# Side-chain swaps in a minibinder for an iron-molybdenum cofactor biosynthesis domain

The target is a dinitrogenase iron-molybdenum cofactor biosynthesis domain-containing protein from Eubacteriales.

Target sequence: MNNKIAIASTDGKVVNEHFGRAQHFHIFEIGKGGYRHLESRTVSACCHSQGHNHEAFDKVAKALRDCRAIIVAKIGEGASTYLESKGFLVFEAPYLIDGVMKKIIEDNLLEGGA

Starting minibinder, 73 residues: MEKIKEEFEKVKNSEDIEKEFDKFKDKYMLGEVFSEIIKELKKEDEKLLYDILNLAGELAKERGKGRYGLIFN

In silico complex, binder last:
Amino acid sequence: MNNKIAIASTDGKVVNEHFGRAQHFHIFEIGKGGYRHLESRTVSACCHSQGHNHEAFDKVAKALRDCRAIIVAKIGEGASTYLESKGFLVFEAPYLIDGVMKKIIEDNLLEGGA
Amino acid sequence: MEKIKEEFEKVKNSEDIEKEFDKFKDKYMLGEVFSEIIKELKKEDEKLLYDILNLAGELAKERGKGRYGLIFN
């Protein structure tokens, strides 16, 4: 079961980054009724260009390929559609990481059709 | 803050809530500004905080667009 979640955050406490500007993703793992922080990953923000740059999205997707879900404060339709096509669940959920993680666990939101 | 409450009410009363909330999100719900606003609203007006968060969740697009929102009860 894939239970890793990547969260775009400047401080590891609040979901506060736009996907396109995020340079740091904090990786969490869900376990028995809780979660733990595993690591932080730096992703190159190689893109100052606008629009539909799938190469930049693919770099992020590859860096997070072991994660089931990606959680950000804001994401454009092009990026979210691309990430969904790669198998990620994408959440747009600007709030405290603790609150978002508890909601995901309580509602079992990572289980997409067993 | 009274300013955030006033601007949120303007969003809710606007002709295009999704567009105006997108601007509101850029101003108040990204970066360290958002971290500070969460702290302030949790202390001063927690109902407003959850109203804002739940509008964000309600405006999240359908599953087919790859964006899920969260609603807090």

The site on the target includes a loop around Val14 and Asn16, a stretch from Lys74 into the helix bearing Glu77, and a strand from Leu89 to Glu92 that leads into Pro94, Tyr95 and Leu96. The binder meets it with three helices, a connecting loop and a C-terminal tail. All structures and binding outcomes here are computed predictions, not measurements. Each mutant is made from the running best, initially the starting design, and compared with it.

## Isoleucine 38 to alanine

Ile38, in the binder's third helix, rests against the target's Val14, Tyr95 and Leu96. With alanine in its place, predicted affinity decreases, and the swap is dropped. Ala38 only grazes Val14 and Leu96, so a methyl group is probably too small to cover this hydrophobic patch.

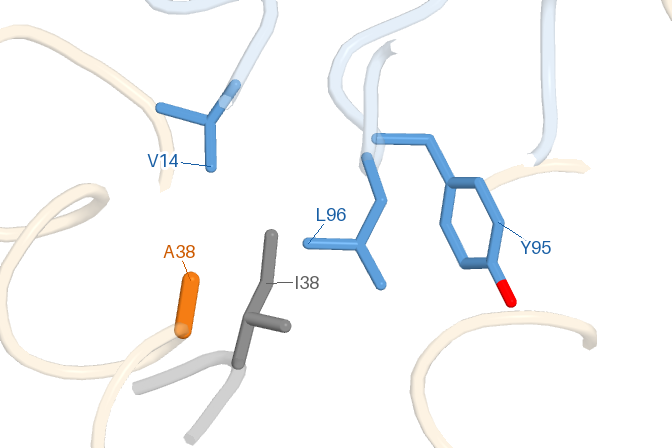
Isoleucine 38 to alanine beside target Val14, Tyr95 and Leu96, with the old side chain gray, the new one orange and target residues blue. Dashes in these pictures mark polar contacts in a single prediction; some don't hold up in repeat predictions, and the text doesn't count them.

## Glycine 31 to lysine and arginine 63 to aspartate

The binder's Gly31 lies in a loop and hydrogen-bonds through its backbone to target Asn16, while Arg63, in the fourth helix, has no lasting target contact. The calculation strongly disfavors this mutant, and it is discarded. It cannot be placed reliably on the target. Lysine may obstruct the loop's close approach, but the two swaps cannot be judged separately.

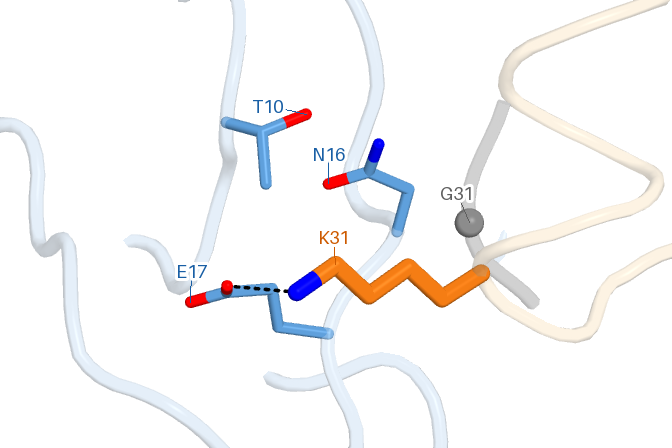
Glycine 31 to lysine, with target Thr10, Asn16 and Glu17.

## Aspartate 22 to glutamate and glycine 31 to methionine

Asp22, in the binder's second helix, forms a salt bridge with target Lys74, and Gly31 pairs with target Asn16. By the model, the mutant is far less likely to bind, so the starting design stands. No dependable arrangement emerges. Both mutants that replace Gly31 fare alike, which suggests, without proving, that a side chain does not fit there.

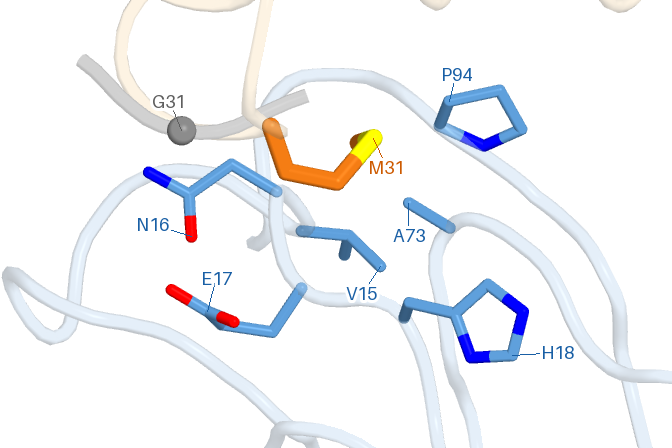
Glycine 31 to methionine, overlaid on the earlier pose near target Asn16, His18 and Pro94.

## Serine 35 to glutamate

Ser35, in the binder's third helix, hydrogen-bonds to target Asp11 and Asn16. The swap is predicted to be advantageous, and the mutant becomes the running best. Glu35 gives up those bonds and lies against target Val14, near the like charge of Asp11. Other contacts also go, including that of binder Ile38 with Val14. The longer side chain may contribute useful packing, but the contacts do not readily explain the gain.

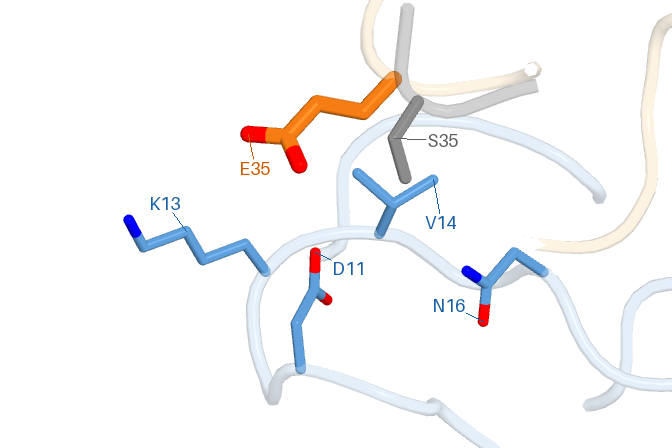
Serine 35 to glutamate among target Asp11, Lys13, Val14 and Asn16.

## Glycine 66 to serine

Near the start of the binder's tail, the backbone of Gly66 hydrogen-bonds to target Glu84. Predicted affinity decreases sharply with serine, so glycine stays. Ser66 bonds to the backbone of target Val90 and touches Phe91, but binder Lys25, Tyr50 and Arg67 all lose hydrogen bonds to the target. The new contacts seem to come at the price of a shifted interface.

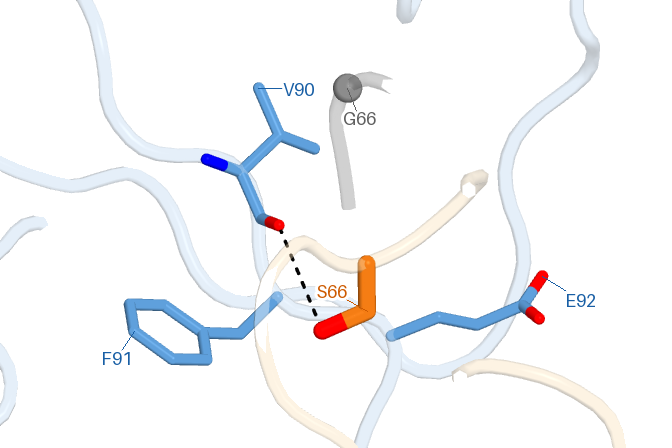
Glycine 66 to serine near target Val90, Phe91 and Glu92, with the old binder overlaid on the new pose.

## Tyrosine 68 to lysine and leucine 70 to aspartate

Binder Tyr68 covers target Leu89 and Phe91 and pairs its backbone with Val90 and Glu92. Binder Leu70 sits among target Phe91, Ala93, Val100 and Lys103. The mutant is expected to be a much weaker binder and is set aside. The model finds no convincing complex, plausibly because charged groups are costly to bury against a largely nonpolar surface.

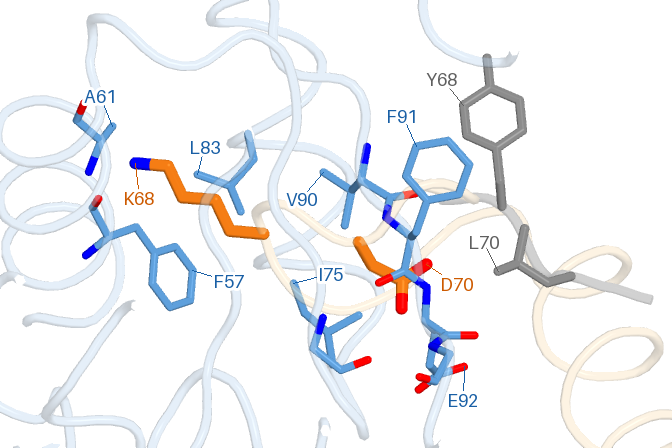
Tyrosine 68 to lysine and leucine 70 to aspartate, overlaid on the earlier pose with target residues including Val90, Phe91 and Ala93.

## Leucine 70 to isoleucine and phenylalanine 72 to tyrosine

Binder Leu70 occupies the patch around target Phe91, and binder Phe72 leans on target Tyr95 and Lys103. The calculation favors this pair, and both swaps are carried forward. Ile70 keeps target Phe91, Ala93 and Lys103 and trades Val100 for Leu109, while Tyr72 retains the old ring's partners. A better fit with similar chemistry is a likely reason, though neither swap can be credited alone.

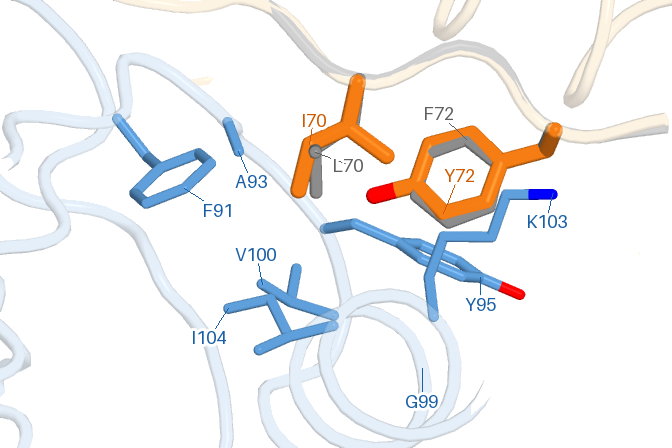
Leucine 70 to isoleucine and phenylalanine 72 to tyrosine, with target Phe91, Ala93, Tyr95 and Lys103.

## Alanine 60 to lysine

Ala60, in the binder's fourth helix, just reaches target Glu92. Lysine is predicted to be severely damaging and is not kept. Lys60 does form a salt bridge with Glu92, but binder Lys25 and Leu30 lose their packing against target Lys74, and Lys25 loses a hydrogen bond to target Ala73. The long newcomer may displace interactions worth more than its own.

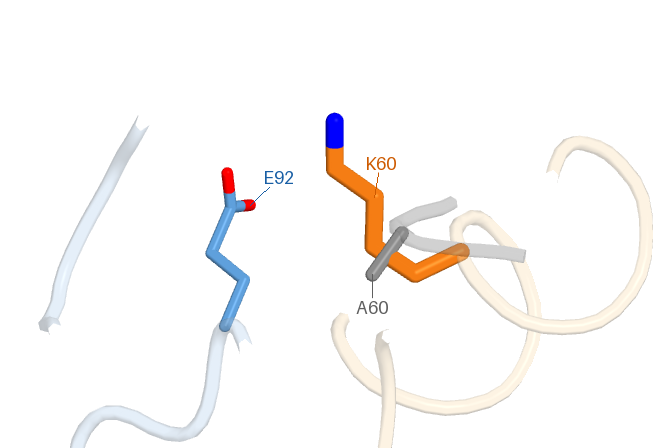
Alanine 60 to lysine beside target Glu92.

## Aspartate 22 to glutamate and lysine 65 to aspartate

Binder Asp22 pairs with target Lys74, while binder Lys65 now only brushes target Ser80, Thr81 and Glu84. The swaps are predicted to be tolerated, with essentially no change, and the running best stays. Glu22 preserves the salt bridge but approaches the like charge of target Glu92, and Asp65 contacts target Glu77. The effects may each be small, or they may cancel.

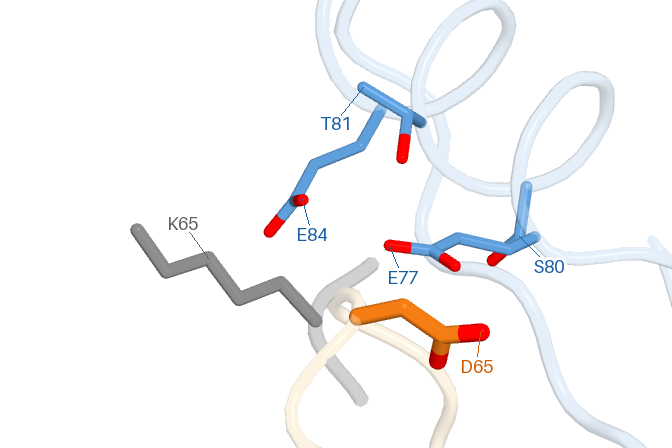
Lysine 65 to aspartate, with target Glu77, Ser80, Thr81 and Glu84.

## Tyrosine 72 to leucine and asparagine 73 to glutamine

At the binder's tip, Tyr72 lies against target Tyr95 and Lys103, and Asn73 skims the same lysine. This mutant is much less likely to bind, by the model, and is dropped. Leu72 keeps only Tyr95, Gln73 has no stable partner, and binder Ile70 loses target Leu109. An aromatic ring at 72 may help seat the tail, although the glutamine could share the blame.

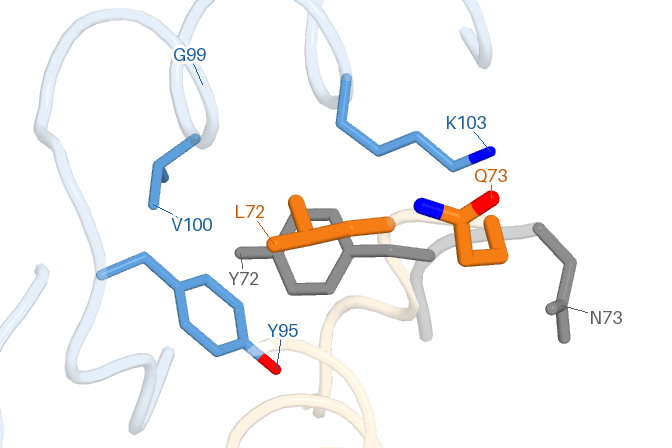
Tyrosine 72 to leucine and asparagine 73 to glutamine, near target Tyr95, Val100 and Lys103.

## Glycine 66 to valine

In the running best, Gly66 makes only glancing contact with target Ser80, Glu84 and Val90. Valine is disfavored by the calculation, and glycine remains. Val66 touches the same residues just as lightly, while binder Tyr72 loses target Lys103. Since polar serine and nonpolar valine both lower predicted affinity, the tail may need glycine's backbone freedom.

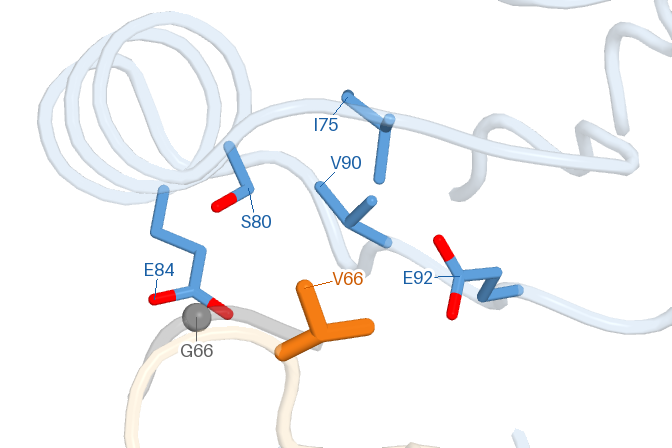
Glycine 66 to valine near target Ser80, Glu84 and Val90, with the old binder overlaid on the new pose.

## Arginine 63 to lysine and lysine 65 to aspartate

Binder Arg63 now forms a salt bridge with target Glu92, and binder Lys65 sits loosely by target Ser80, Thr81 and Glu84. Predicted affinity increases, making this mutant the running best. Lys63 has no persistent target contact, and Asp65 meets target Glu77. Binder Arg67 gains packing against target Ile75 and a backbone hydrogen bond to Glu84, so the benefit may come from a better-seated tail. Asp65 brought no net gain alongside Glu22, and neither swap is tested alone.

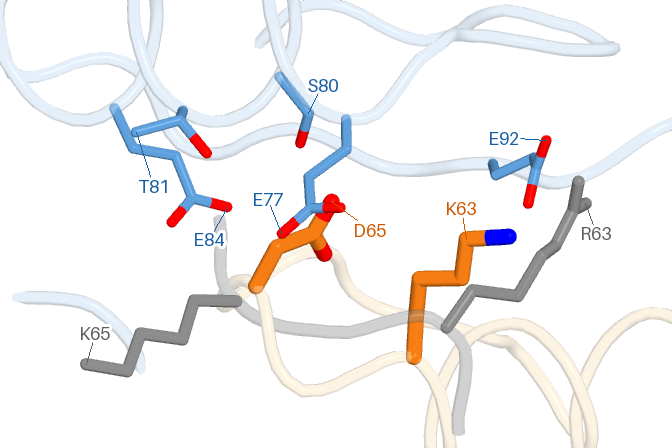
Arginine 63 to lysine and lysine 65 to aspartate, with target Glu77, Ser80, Glu84 and Glu92.

## Lysine 25 to aspartate

Lys25, in the binder's second helix, hydrogen-bonds to the backbone of target Ala73, lies along Lys74 and forms a salt bridge with Glu92. The swap is predicted to be highly damaging and is rejected. No trustworthy placement results. Aspartate is probably too short to reach these partners, and its charge would repel Glu92.

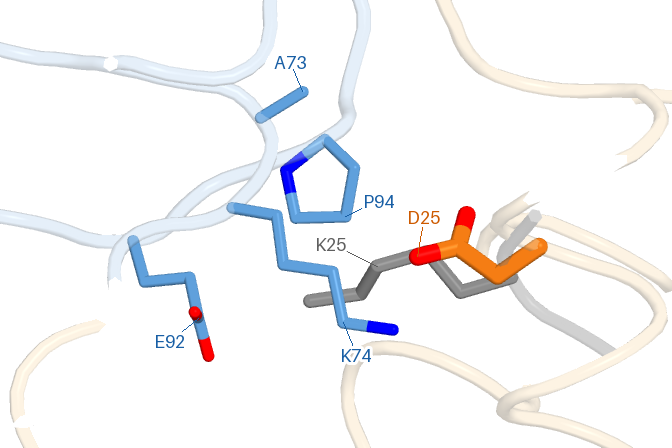
Lysine 25 to aspartate among target Ala73, Lys74, Glu92 and Pro94.

## Lysine 42 to proline

Lys42, in the binder's third helix, is in marginal contact with target Tyr95 and Leu96. A far weaker binder is expected with proline, so lysine is retained. The model cannot settle on a complex. Because proline lacks the backbone amide hydrogen that a helix uses, the likely cause is distortion of the helix carrying Phe34 and Ile38.

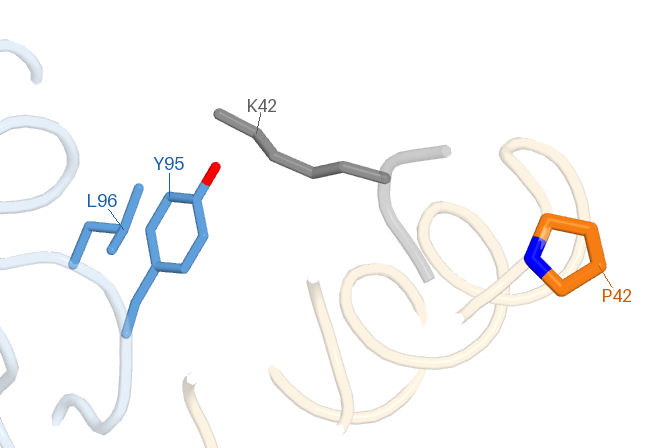
Lysine 42 to proline, overlaid on the earlier pose beside target Tyr95 and Leu96.

## Arginine 67 to leucine and isoleucine 71 to leucine

Binder Arg67 rests against target Ile75 and Glu92, with a hydrogen bond to the backbone of the first and a salt bridge to the second. Binder Ile71 hardly reaches target Lys103. By the model, the mutant is less likely to bind, and neither swap is kept. Leu67 lies against target Ile75, Val90 and Glu92 and preserves the backbone bond to Glu84, while Leu71 stays peripheral. Losing arginine's polar contacts is the likelier cause, though it is not isolated.

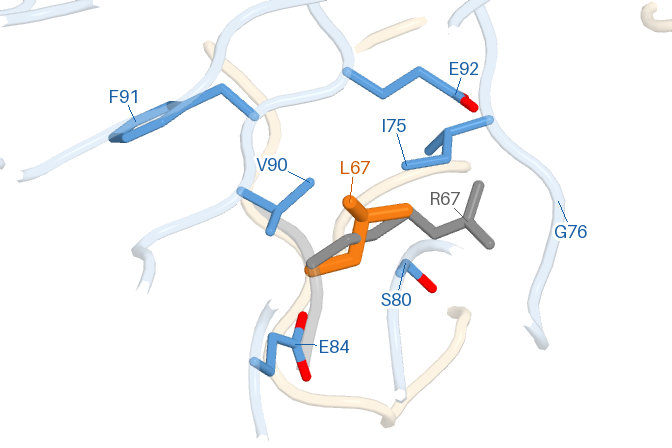
Arginine 67 to leucine, with target Ile75, Glu84, Val90 and Glu92.

## Aspartate 65 to tyrosine

Binder Asp65 sits against target Glu77. With tyrosine, predicted affinity decreases, leaving the running best unchanged. Tyr65 still touches Glu77 and adds a backbone hydrogen bond to target Ser80, but binder Arg67 loses its bond to target Glu84. The bulky ring may nudge the tail out of position.

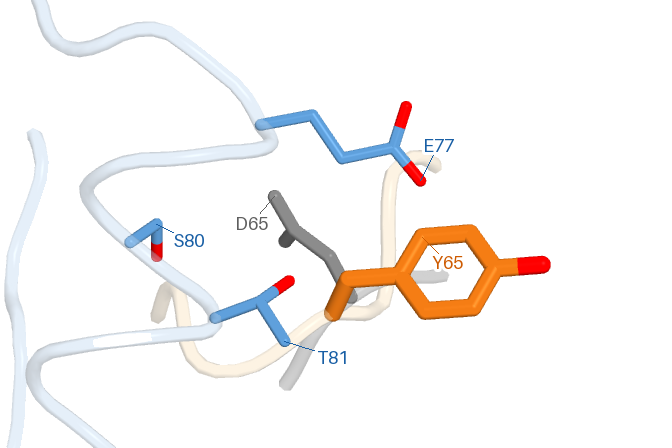
Aspartate 65 to tyrosine beside target Glu77, Ser80 and Thr81.

## Isoleucine 70 to glutamine

Binder Ile70 nestles among target Phe91, Ala93, Lys103 and Leu109. Glutamine is heavily disfavored by the calculation, and isoleucine stays. No credible bound arrangement is found. This single swap suggests that the position needs a nonpolar side chain, consistent with leucine and isoleucine both fitting and with the large predicted loss for the mutant containing Asp70.

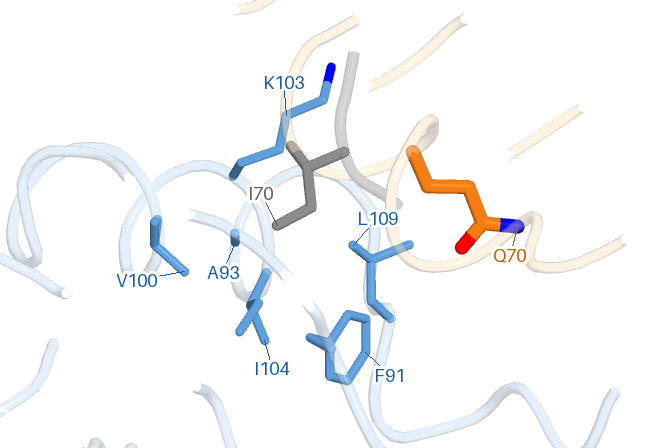
Isoleucine 70 to glutamine among target Phe91, Ala93, Lys103 and Leu109.

## The final design

The overall best combines serine 35 to glutamate, arginine 63 to lysine, lysine 65 to aspartate, leucine 70 to isoleucine and phenylalanine 72 to tyrosine. It is expected to be a much stronger binder than the starting design, and its interface is predicted with confidence.

Final sequence: MEKIKEEFEKVKNSEDIEKEFDKFKDKYMLGEVFEEIIKELKKEDEKLLYDILNLAGELAKEKGDGRYGIIYN

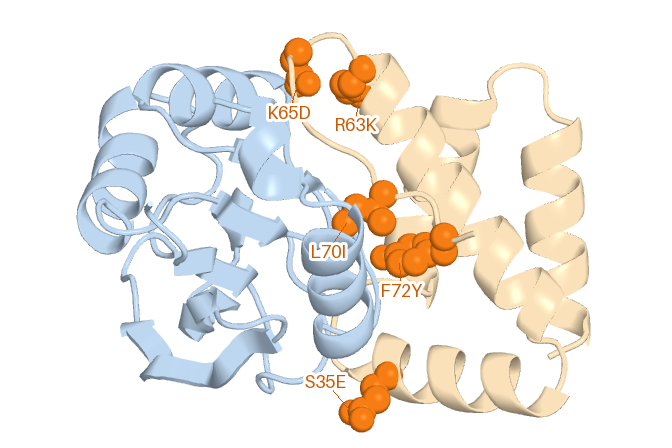
The final complex, with the target pale blue, the binder pale orange and side chains that differ from the start as orange spheres.

## What this target wants from a binder

The predictions favor a tail that pairs with the target's strand and covers the nonpolar surface around it. In the binder, that means Tyr68 over target Leu89 and Phe91, an aliphatic side chain at 70 and probably an aromatic ring at 72. The patch around target Pro94, Tyr95 and Leu96 is covered by binder Phe34, Ile38 and Leu53, with isoleucine preferred to alanine at 38.

Around target Lys74 and Glu92, the favored design has complementary charges: acids at binder positions 22 and 26, lysine at 25 and arginine at 67. The calculation also prefers glutamate at 35 and the combination of Lys63 with Asp65, for less evident reasons.

The predictions favor keeping glycine at binder position 66, and probably at 31. They argue against polar or charged residues at 70, charge reversal at 25, lysine at 60 and proline at 42. A new salt bridge or hydrogen bond can accompany lower predicted affinity when neighboring contacts are lost, so each swap is best judged across the whole interface.